# Side-chain preferences of an antibody Fv modelled against an HD domain protein

One aspartate, set in an acidic stretch of the HD domain protein from Hoylesella buccalis, drew together a cluster of arginines from the starting antibody Fv. All structures and binding effects described here were predicted by computation rather than measured.

Target sequence: MNNFDELRDKAMQIATEVHKTQVDKGGKPYIGHPLRVEKLCQDDDSKIVALLHDTIEDGDITAEYLLTQGFPTYIVDAVLSVSRNKGEDYFDFIQRSKANPIGRIG

Starting Fv: VH: EVQLLESGGGLVQPGGSLRLSCAASGFIEGPIKMTWVRQAPGKGLEWVSSIITVFGNTYYADSVKGRFTISRDNSKNTLYLQMNSLRAEDTAVYYCAKRVKGIYRDEREYLWGRGTLVTVSS VL: DIQMTQSPSSLSASVGDRVTITCRASQSIYNLLNWYQQKPGKAPKLLIYAADDLQSGVPSRFSGSGSGTDFTLTISSLQPEDFATYYCQQRLSLVNTFGQGTKLEIK

Structure prediction before any mutation:
């Protein structure tokens, strides 16, 4: 009874709201970025982290807010770790997350 | 140039009520989180209440829980603070605050209104 | 609630001095810390967000550092307009607590 579909839908709702007026450097809707990163992820947890990874910085979302929405602590820790490691390549993040427990970055 | 303006402050007796408003000019989209912060005369900043728009969640400092209610009008992008059962310790300048999003991701500014004074005195 | 403790509570310094103000959180807040400047009768002004990111329009003499529980605001060469009260604020929890403030005065 995995609730990945519920968590992904909620992550998508939050990311959509946070990014809905933002554009990338090419002038395209910014929401395309987390969606592209999500497509590169191979596991469910990384997909959710990819959708949420800019929401704290870009949307004034707090870690506690994400917890109240039902995201597990290890997902929220992973989102915080990606935010803390500015400039980190998303590919390197995915590989590092697989090698270490999510939430032990930095 | 987005500006926040608080209104509704004034002198009120203990036990009374006031409703504060925070209006914004030039908001294109409602913020994810809107906040009230207060400052008693000569004292530091105290977080009072926040509302998170995605699912309508509201949060309150213990000192005001059950007496204050934060709300917003989505159609007007106006933030409200209903203050009931006011006490002398609620005397403060009340500020509203929100983040202004730029067109590009790394453009940001966190706006504060200029505050409205609430005085609770016999 | 996450408690934020600033040090010192007040500080006297001269123009040109290097000033440091510290902020300690009661638990890790990662890099989710803002610094604000407030002058008498005015609303707070954001200086630093995410512990070390300088807000647009803020002079480069201001810098922030730290992560986890210990954070520092530094003014490299104090100017007359920098005499104010400084607050830190954590952004990890829904209750975005402030430190008690540090008043910076002219010596």
């Amino acid at each position: 009874m995995n609730n990945f579909d519920e968590l992904r839908d909620k992550a998508m709702q939050i990311a959509t709201e946070v990014h809905k007026t933002q554009v990338d450097k090419g002038g395209k809707p910014y929401i395309g970025h987390p969606l592209r990163v999500e497509k590169l992820c191979q596991d469910d947890d990384s997909k959710i982290v990819a959708l949420l990874h800019d929401t704290i910085e870009d949307g004034d979302i707090t870690a506690e807010y994400l917890l109240t929405q039902g995201f597990p602590t290890y997902i929220v820790d992973a989102v915080l770790s990606v935010s803390r490691n500015k400039g980190e390549d998303y590919f390197d993040f995915i590989q590092r997350s697989k090698a270490n427990p999510i939430g032990r970055i930095g | 140039e987005v500006q926040l303006l608080e209104s509704g402050g004034g002198l009120v007796q203990p036990g009374g009520s006031l409703r504060l408003s925070c209006a914004a000019s030039g908001f294109i989209e409602g913020p994810i989180k809107m906040t009230w912060v207060r400052q008693a005369p000569g004292k530091g900043l105290e977080w009072v209440s926040s509302i998170i728009t995605v699912f309508g969640n509201t949060y309150y400092a213990d000192s005001v829980k059950g007496r204050f209610t934060i709300s917003r009008d989505n159609s007007k992008n106006t933030l409200y603070l209903q203050m009931n059962s006011l006490r002398a310790e609620d005397t403060a300048v009340y500020y509203c605050a929100k983040r202004v999003k730029g067109i590009y991701r790394d453009e940001r500014e966190y706006l504060w209104g200029r505050g409205t004074l609430v005085t609770v005195s016999s | 609630d996450i408690q934020m403790t600033q040090s010192p509570s007040s500080l006297s310094a001269s123009v040109g001095d290097r000033v440091t103000i510290t902020c300690r959180a009661s638990q890790s807040i990662y890099n989710l810390l803002n610094w604000y400047q407030q002058k008498p009768g005015k609303a707070p002004k954001l200086l630093i967000y995410a512990a070390d990111d300088l807000q647009s329009g803020v002079p480069s003499r201001f810098s922030g550092s730290g992560s986890g529980t210990d954070f520092t605001l530094t003014i490299s060469s104090l100017q007359p307009e920098d005499f104010a009260t400084y607050y830190c604020q954590q952004r990890l929890s829904l209750v975005n607590t402030f430190g008690q403030g540090t008043k910076l005065e002219i010596k």

With each chain numbered sequentially, that aspartate was target D58, and its partners were heavy-chain R99, R105 and R108 in CDR-H3. Nearby, CDR-H1 and CDR-H2 lay against target E17 and Y65, while the light chain reached target D60, A63, E64, L80 and K86. Each mutant was built on and compared with the reference, the best design up to that point.

## 1. Heavy-chain E29D+N57H

The E29D+N57H mutant ranked about level with the starting Fv, which remained the reference. In CDR-H1, the shorter D29 still rested on target T21. In CDR-H2, H57 turned a marginal contact with target Q69 into a hydrogen bond, a gain perhaps offset by the loss of bonds from heavy-chain R99 and R108 to the target backbone.

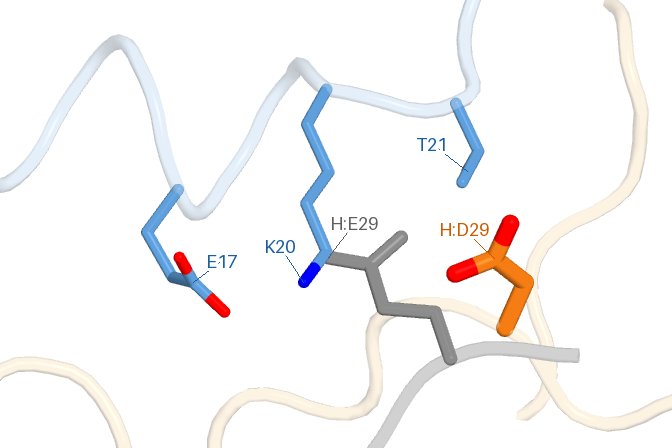
Heavy-chain E29D is shown with the old side chain in gray, the new one in orange, and target E17, K20 and T21 in blue. In every panel, a dashed line is a polar contact in that particular model; the text counts only contacts that most of the models share.

## 2. Heavy-chain K101L+R108K

K101L+R108K, both in CDR-H3, was predicted to improve binding and became the reference. L101 exchanged lysine's hydrogen bond to the backbone of target V18 for packing against target Q22. K108 kept the salt bridge to target D58 but lost arginine's bond to the E57 backbone. The new packing may have outweighed the lost hydrogen bonds, although neither mutation was tested alone.

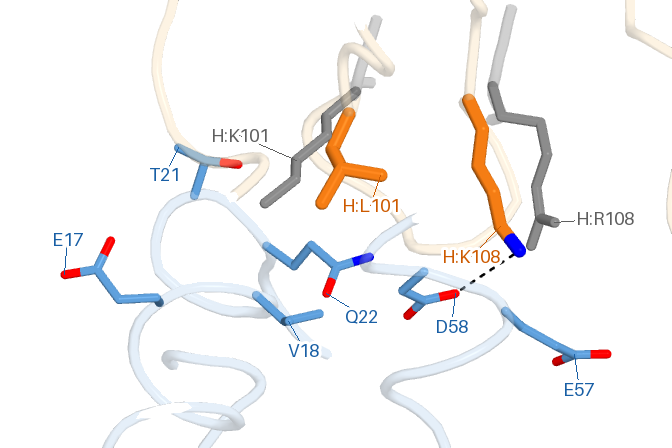
Heavy-chain K101L+R108K is shown among target E17, V18, T21, Q22, E57 and D58.

## 3. Heavy-chain G30K+N57T

The G30K+N57T mutant ranked worse and was dropped. In the reference, G30 of CDR-H1 skirted target E17, K20 and T21, and heavy-chain N57 now hydrogen-bonded to target Q69. The mutant could not be placed reliably on the target, so crowding by lysine or loss of the asparagine bond remained conjecture.

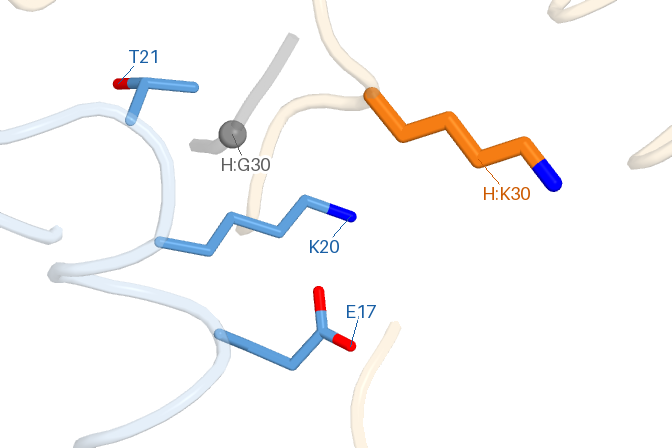
Heavy-chain G30K is overlaid on the reference pose beside target E17, K20 and T21.

## 4. Light-chain L32D+L94K

L32D+L94K was predicted to be severely damaging and was discarded. L32 in CDR-L1 had grazed target I56 and L80, while L94 in CDR-L3 had packed against target E64 and Y65 and bonded to E64 through its backbone. No dependable structure emerged for the mutant complex. Charges plausibly suited these packing sites poorly, but their separate costs were unknown.

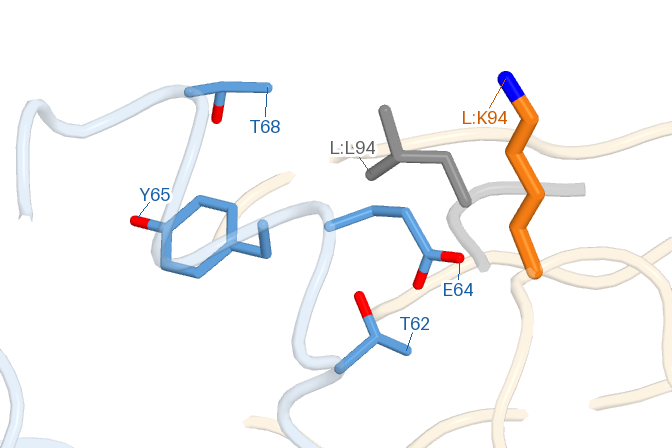
Light-chain L94K appears with target T62, E64, Y65 and T68.

## 5. Heavy-chain I32V + light-chain A50V

Heavy-chain I32V with light-chain A50V was predicted to be tolerated, leaving the reference unchanged. The smaller V32 in CDR-H1 retained contact with target E17 and V18 but no longer reached I61. In CDR-L2, V50 only brushed target K86, as alanine had. Both sites seemed to accept modest changes in nonpolar bulk.

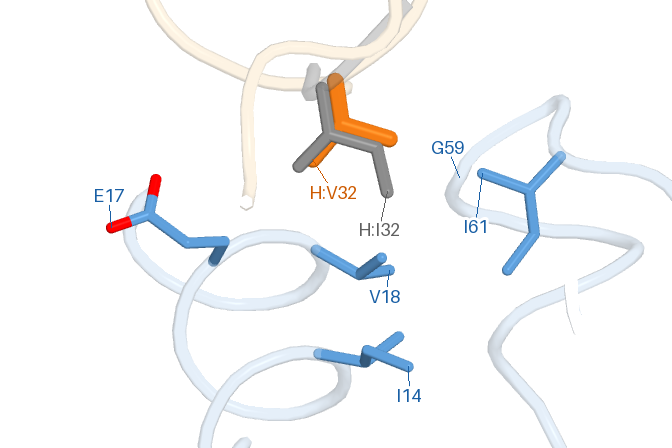
Heavy-chain I32V is drawn against target I14, E17, V18, G59 and I61.

## 6. Heavy-chain K33M

The modelled interaction got weaker with K33M, which was rejected. This CDR-H1 lysine had lain against target D60 and hydrogen-bonded to its backbone. Methionine kept the packing and bonded through its own backbone instead, while neighbouring heavy-chain I32 ceded its contacts with target E17 and V18 to heavy-chain P31. Since methionine resembles lysine in length, the result suggested that the charged amino group mattered, perhaps by positioning the loop.

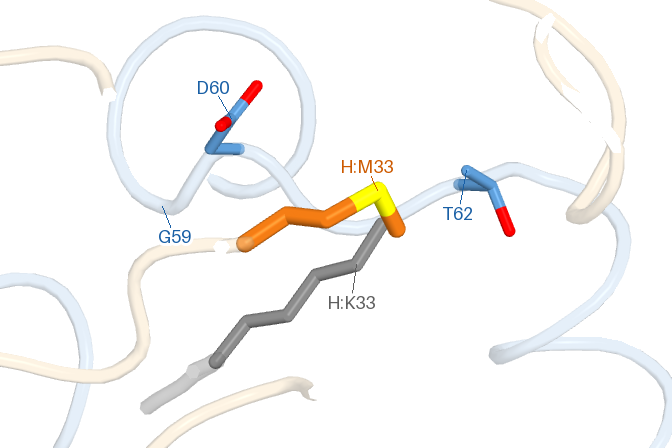
Heavy-chain K33M is shown beside target G59, D60 and T62.

## 7. Heavy-chain R105K+Y110N

R105K+Y110N, in CDR-H3, was predicted to impair binding and was not kept. R105 had formed salt bridges with target D54, E57 and D58. Lysine still lay against target Y30 but missed E57, consistent with arginine's broader guanidinium group spanning the acids better. N110 also lost tyrosine's faint contact with target D60, so the cost could not be assigned to R105K alone.

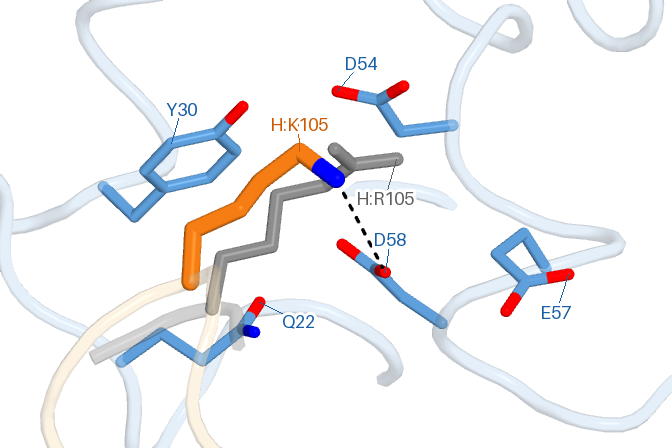
Heavy-chain R105K appears among target Q22, Y30, D54, E57 and D58.

## 8. Heavy-chain V54I

V54I left the ranking essentially unchanged and was not adopted. Valine at this CDR-H2 position had touched target Q13, I14 and E17, whereas isoleucine touched I14 and E17. The added carbon apparently found no useful new surface.

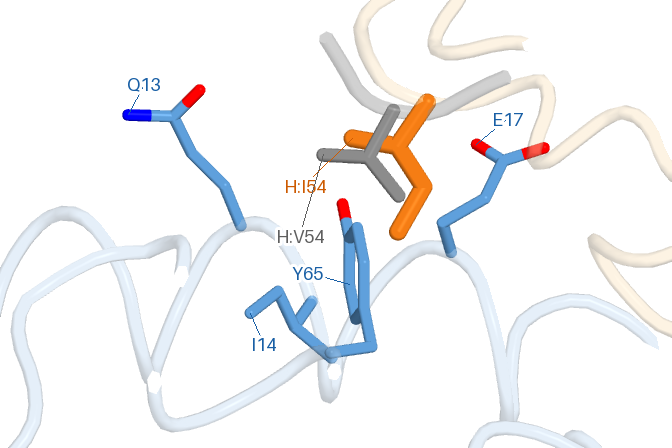
Heavy-chain V54I is drawn with target Q13, I14, E17 and Y65.

## 9. Heavy-chain I103R + light-chain R91K

Combining heavy-chain I103R with light-chain R91K gave a mutant that ranked better and became the reference. R103 in CDR-H3 preserved both the packing and the main-chain hydrogen bond with target V23, and K91 in CDR-L3 preserved the salt bridge to target D60. These unchanged contacts did not explain the gain, though extra positive charge may have suited the acidic site.

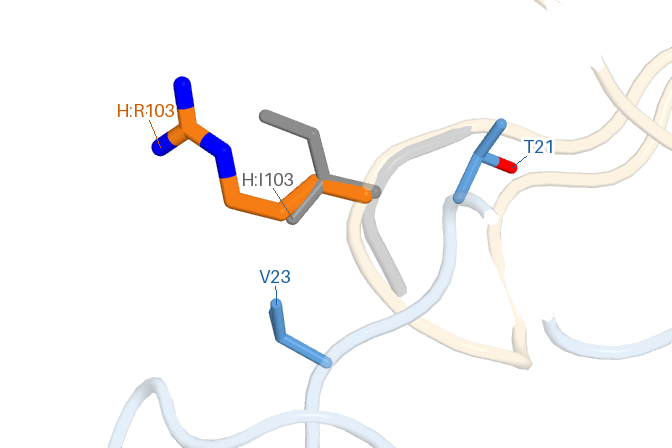
Heavy-chain I103R is shown next to target T21 and V23.

## 10. Heavy-chain I52Y+V54I

With I52Y+V54I in CDR-H2, the modelled interaction got stronger, and both mutations were carried forward. Y52 kept isoleucine's contact with target Y65 and extended to I61, while heavy-chain I54 lay against target Q13 and E17 but not I14. Heavy-chain N57 and Y59 gained hydrogen bonds to target Y65 and T68, respectively. Because V54I alone had been neutral, the larger aromatic ring was the likelier cause, although cooperation between the two was possible.

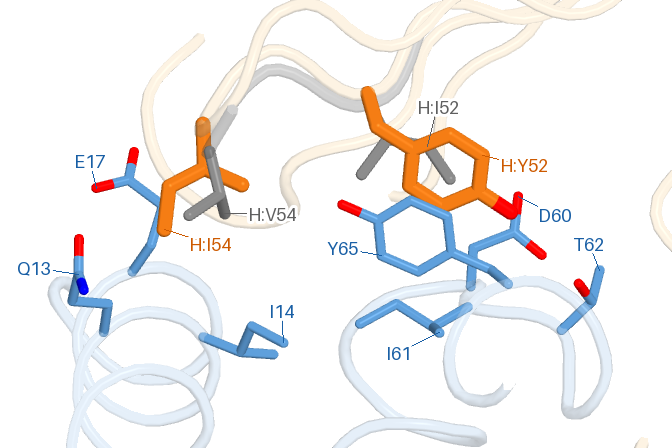
Heavy-chain I52Y+V54I appears with target Q13, I14, E17, I61 and Y65.

## 11. Light-chain L92Y

L92Y was predicted to be advantageous and entered the reference. This CDR-L3 position retained its main-chain hydrogen bonds with target A63 and E64, and tyrosine added packing against target A63 and L80 that leucine lacked in the preceding reference. The ring probably covered this nonpolar patch more fully without disturbing the backbone pairing.

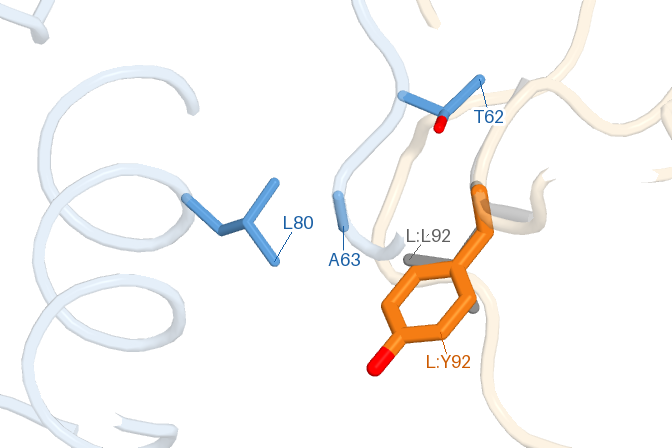
Light-chain L92Y is drawn beside target T62, A63 and L80.

## 12. Heavy-chain K33Y + light-chain Y49H

Heavy-chain K33Y with light-chain Y49H ranked worse, so the reference stood. K33 had by now added a salt bridge to its other contacts with target D60, whereas Y33 made no consistent contact. In the light-chain framework, H49 only skimmed target E57, against which tyrosine had packed. Either loss could have contributed, and the first echoed K33M.

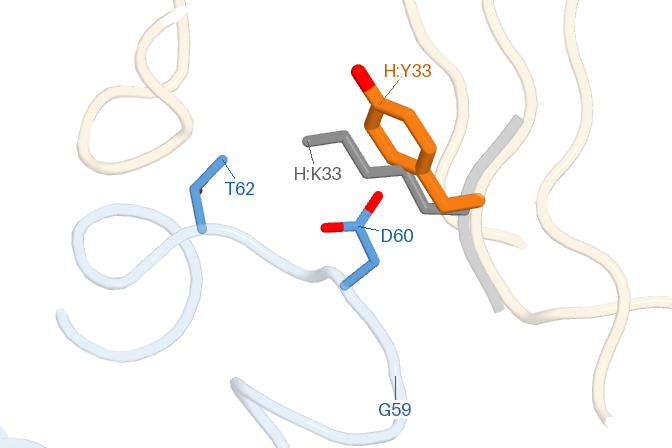
Heavy-chain K33Y is shown with target G59, D60 and T62.

## 13. Heavy-chain G102A + light-chain L32W

Heavy-chain G102A with light-chain L32W was predicted to impair binding greatly and was set aside. A102 in CDR-H3, like glycine, hardly met target T21 and Q22. W32 kept leucine's contacts with target I56 and L80 and added E57 and S83, but the bridge from heavy-chain K33 to target D60 disappeared, as did packing of light-chain Y30 against target R84. Tryptophan may have wedged the interface out of position, or CDR-H3 may have needed glycine's flexibility.

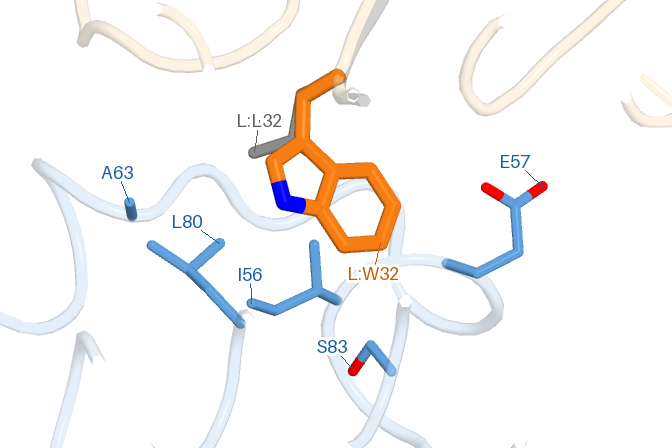
Light-chain L32W appears among target I56, E57, A63, L80 and S83.

## 14. Light-chain S93G

S93G in CDR-L3 was predicted to be neutral and was not retained. Serine had made only glancing contact with target T62 and E64, whereas glycine's backbone hydrogen-bonded to T62. Salt bridges from heavy-chain K33 to target D60 and from light-chain D52 to target K86 were lost, possibly cancelling that gain.

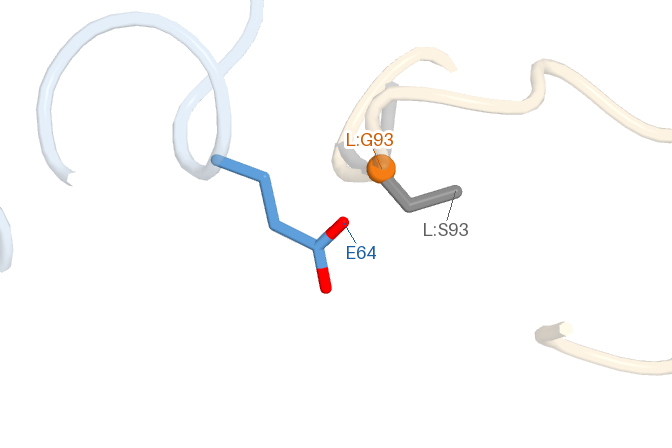
Light-chain S93G is drawn next to target E64.

## 15. Heavy-chain I54S+L101K

The I54S+L101K mutant ranked far worse and was rejected. S54 gained a hydrogen bond to target E17 but lost contact with Q13. K101 recovered its original bond to the backbone of target V18 at the expense of packing against Q22 and D58, and heavy-chain K33 lost its polar links to target D60. The new hydrogen bonds seemingly could not repay these losses, in keeping with the earlier gain from K101L+R108K.

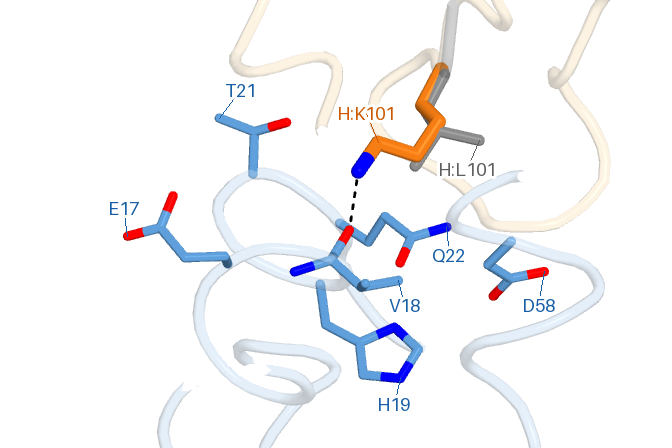
Heavy-chain L101K is shown among target E17, V18, H19, T21, Q22 and D58.

## The final design and the preferences of the site

The best design was mutant 11, which carried heavy-chain I52Y+V54I+K101L+I103R+R108K and light-chain R91K+L92Y. It ranked far better than the starting Fv, and its interface was predicted with confidence.

Final Fv: VH: EVQLLESGGGLVQPGGSLRLSCAASGFIEGPIKMTWVRQAPGKGLEWVSSIYTIFGNTYYADSVKGRFTISRDNSKNTLYLQMNSLRAEDTAVYYCAKRVLGRYRDEKEYLWGRGTLVTVSS VL: DIQMTQSPSSLSASVGDRVTITCRASQSIYNLLNWYQQKPGKAPKLLIYAADDLQSGVPSRFSGSGSGTDFTLTISSLQPEDFATYYCQQKYSLVNTFGQGTKLEIK

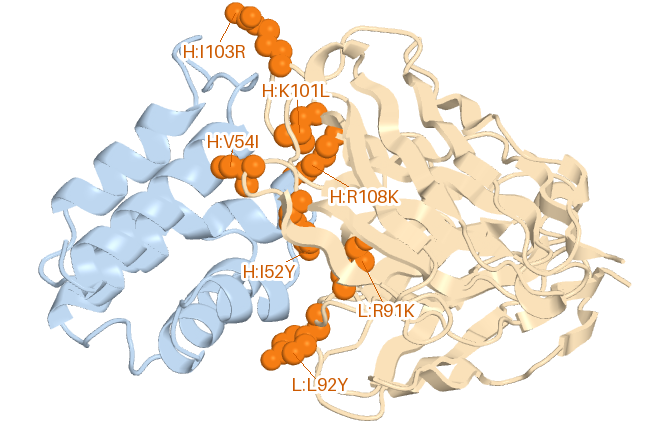
The final complex is shown with the target in pale blue, the Fv in pale orange, and side chains that differ from the start as orange spheres.

The predictions favored positive side chains facing the target's acidic centre: heavy-chain R105 and K108 against the D54, E57 and D58 cluster, and heavy-chain K33 and light-chain K91 against D60. Around these they favored tyrosines at heavy-chain 52, over target I61 and Y65, and at light-chain 92, over target A63 and L80. Main-chain hydrogen bonds from heavy-chain 103 and light-chain 92 and 94 were present from start to finish. Aliphatic residues appeared preferable at heavy-chain 54 and 101 and light-chain 32 and 94, although that evidence came from paired mutations.

The predictions argued against replacing heavy-chain K33. Less separably, they disfavored shortening heavy-chain R105, making the aliphatic positions polar, and enlarging light-chain L32 or heavy-chain G30 and G102. An added hydrogen bond or a broader contact was not in itself enough to improve predicted binding.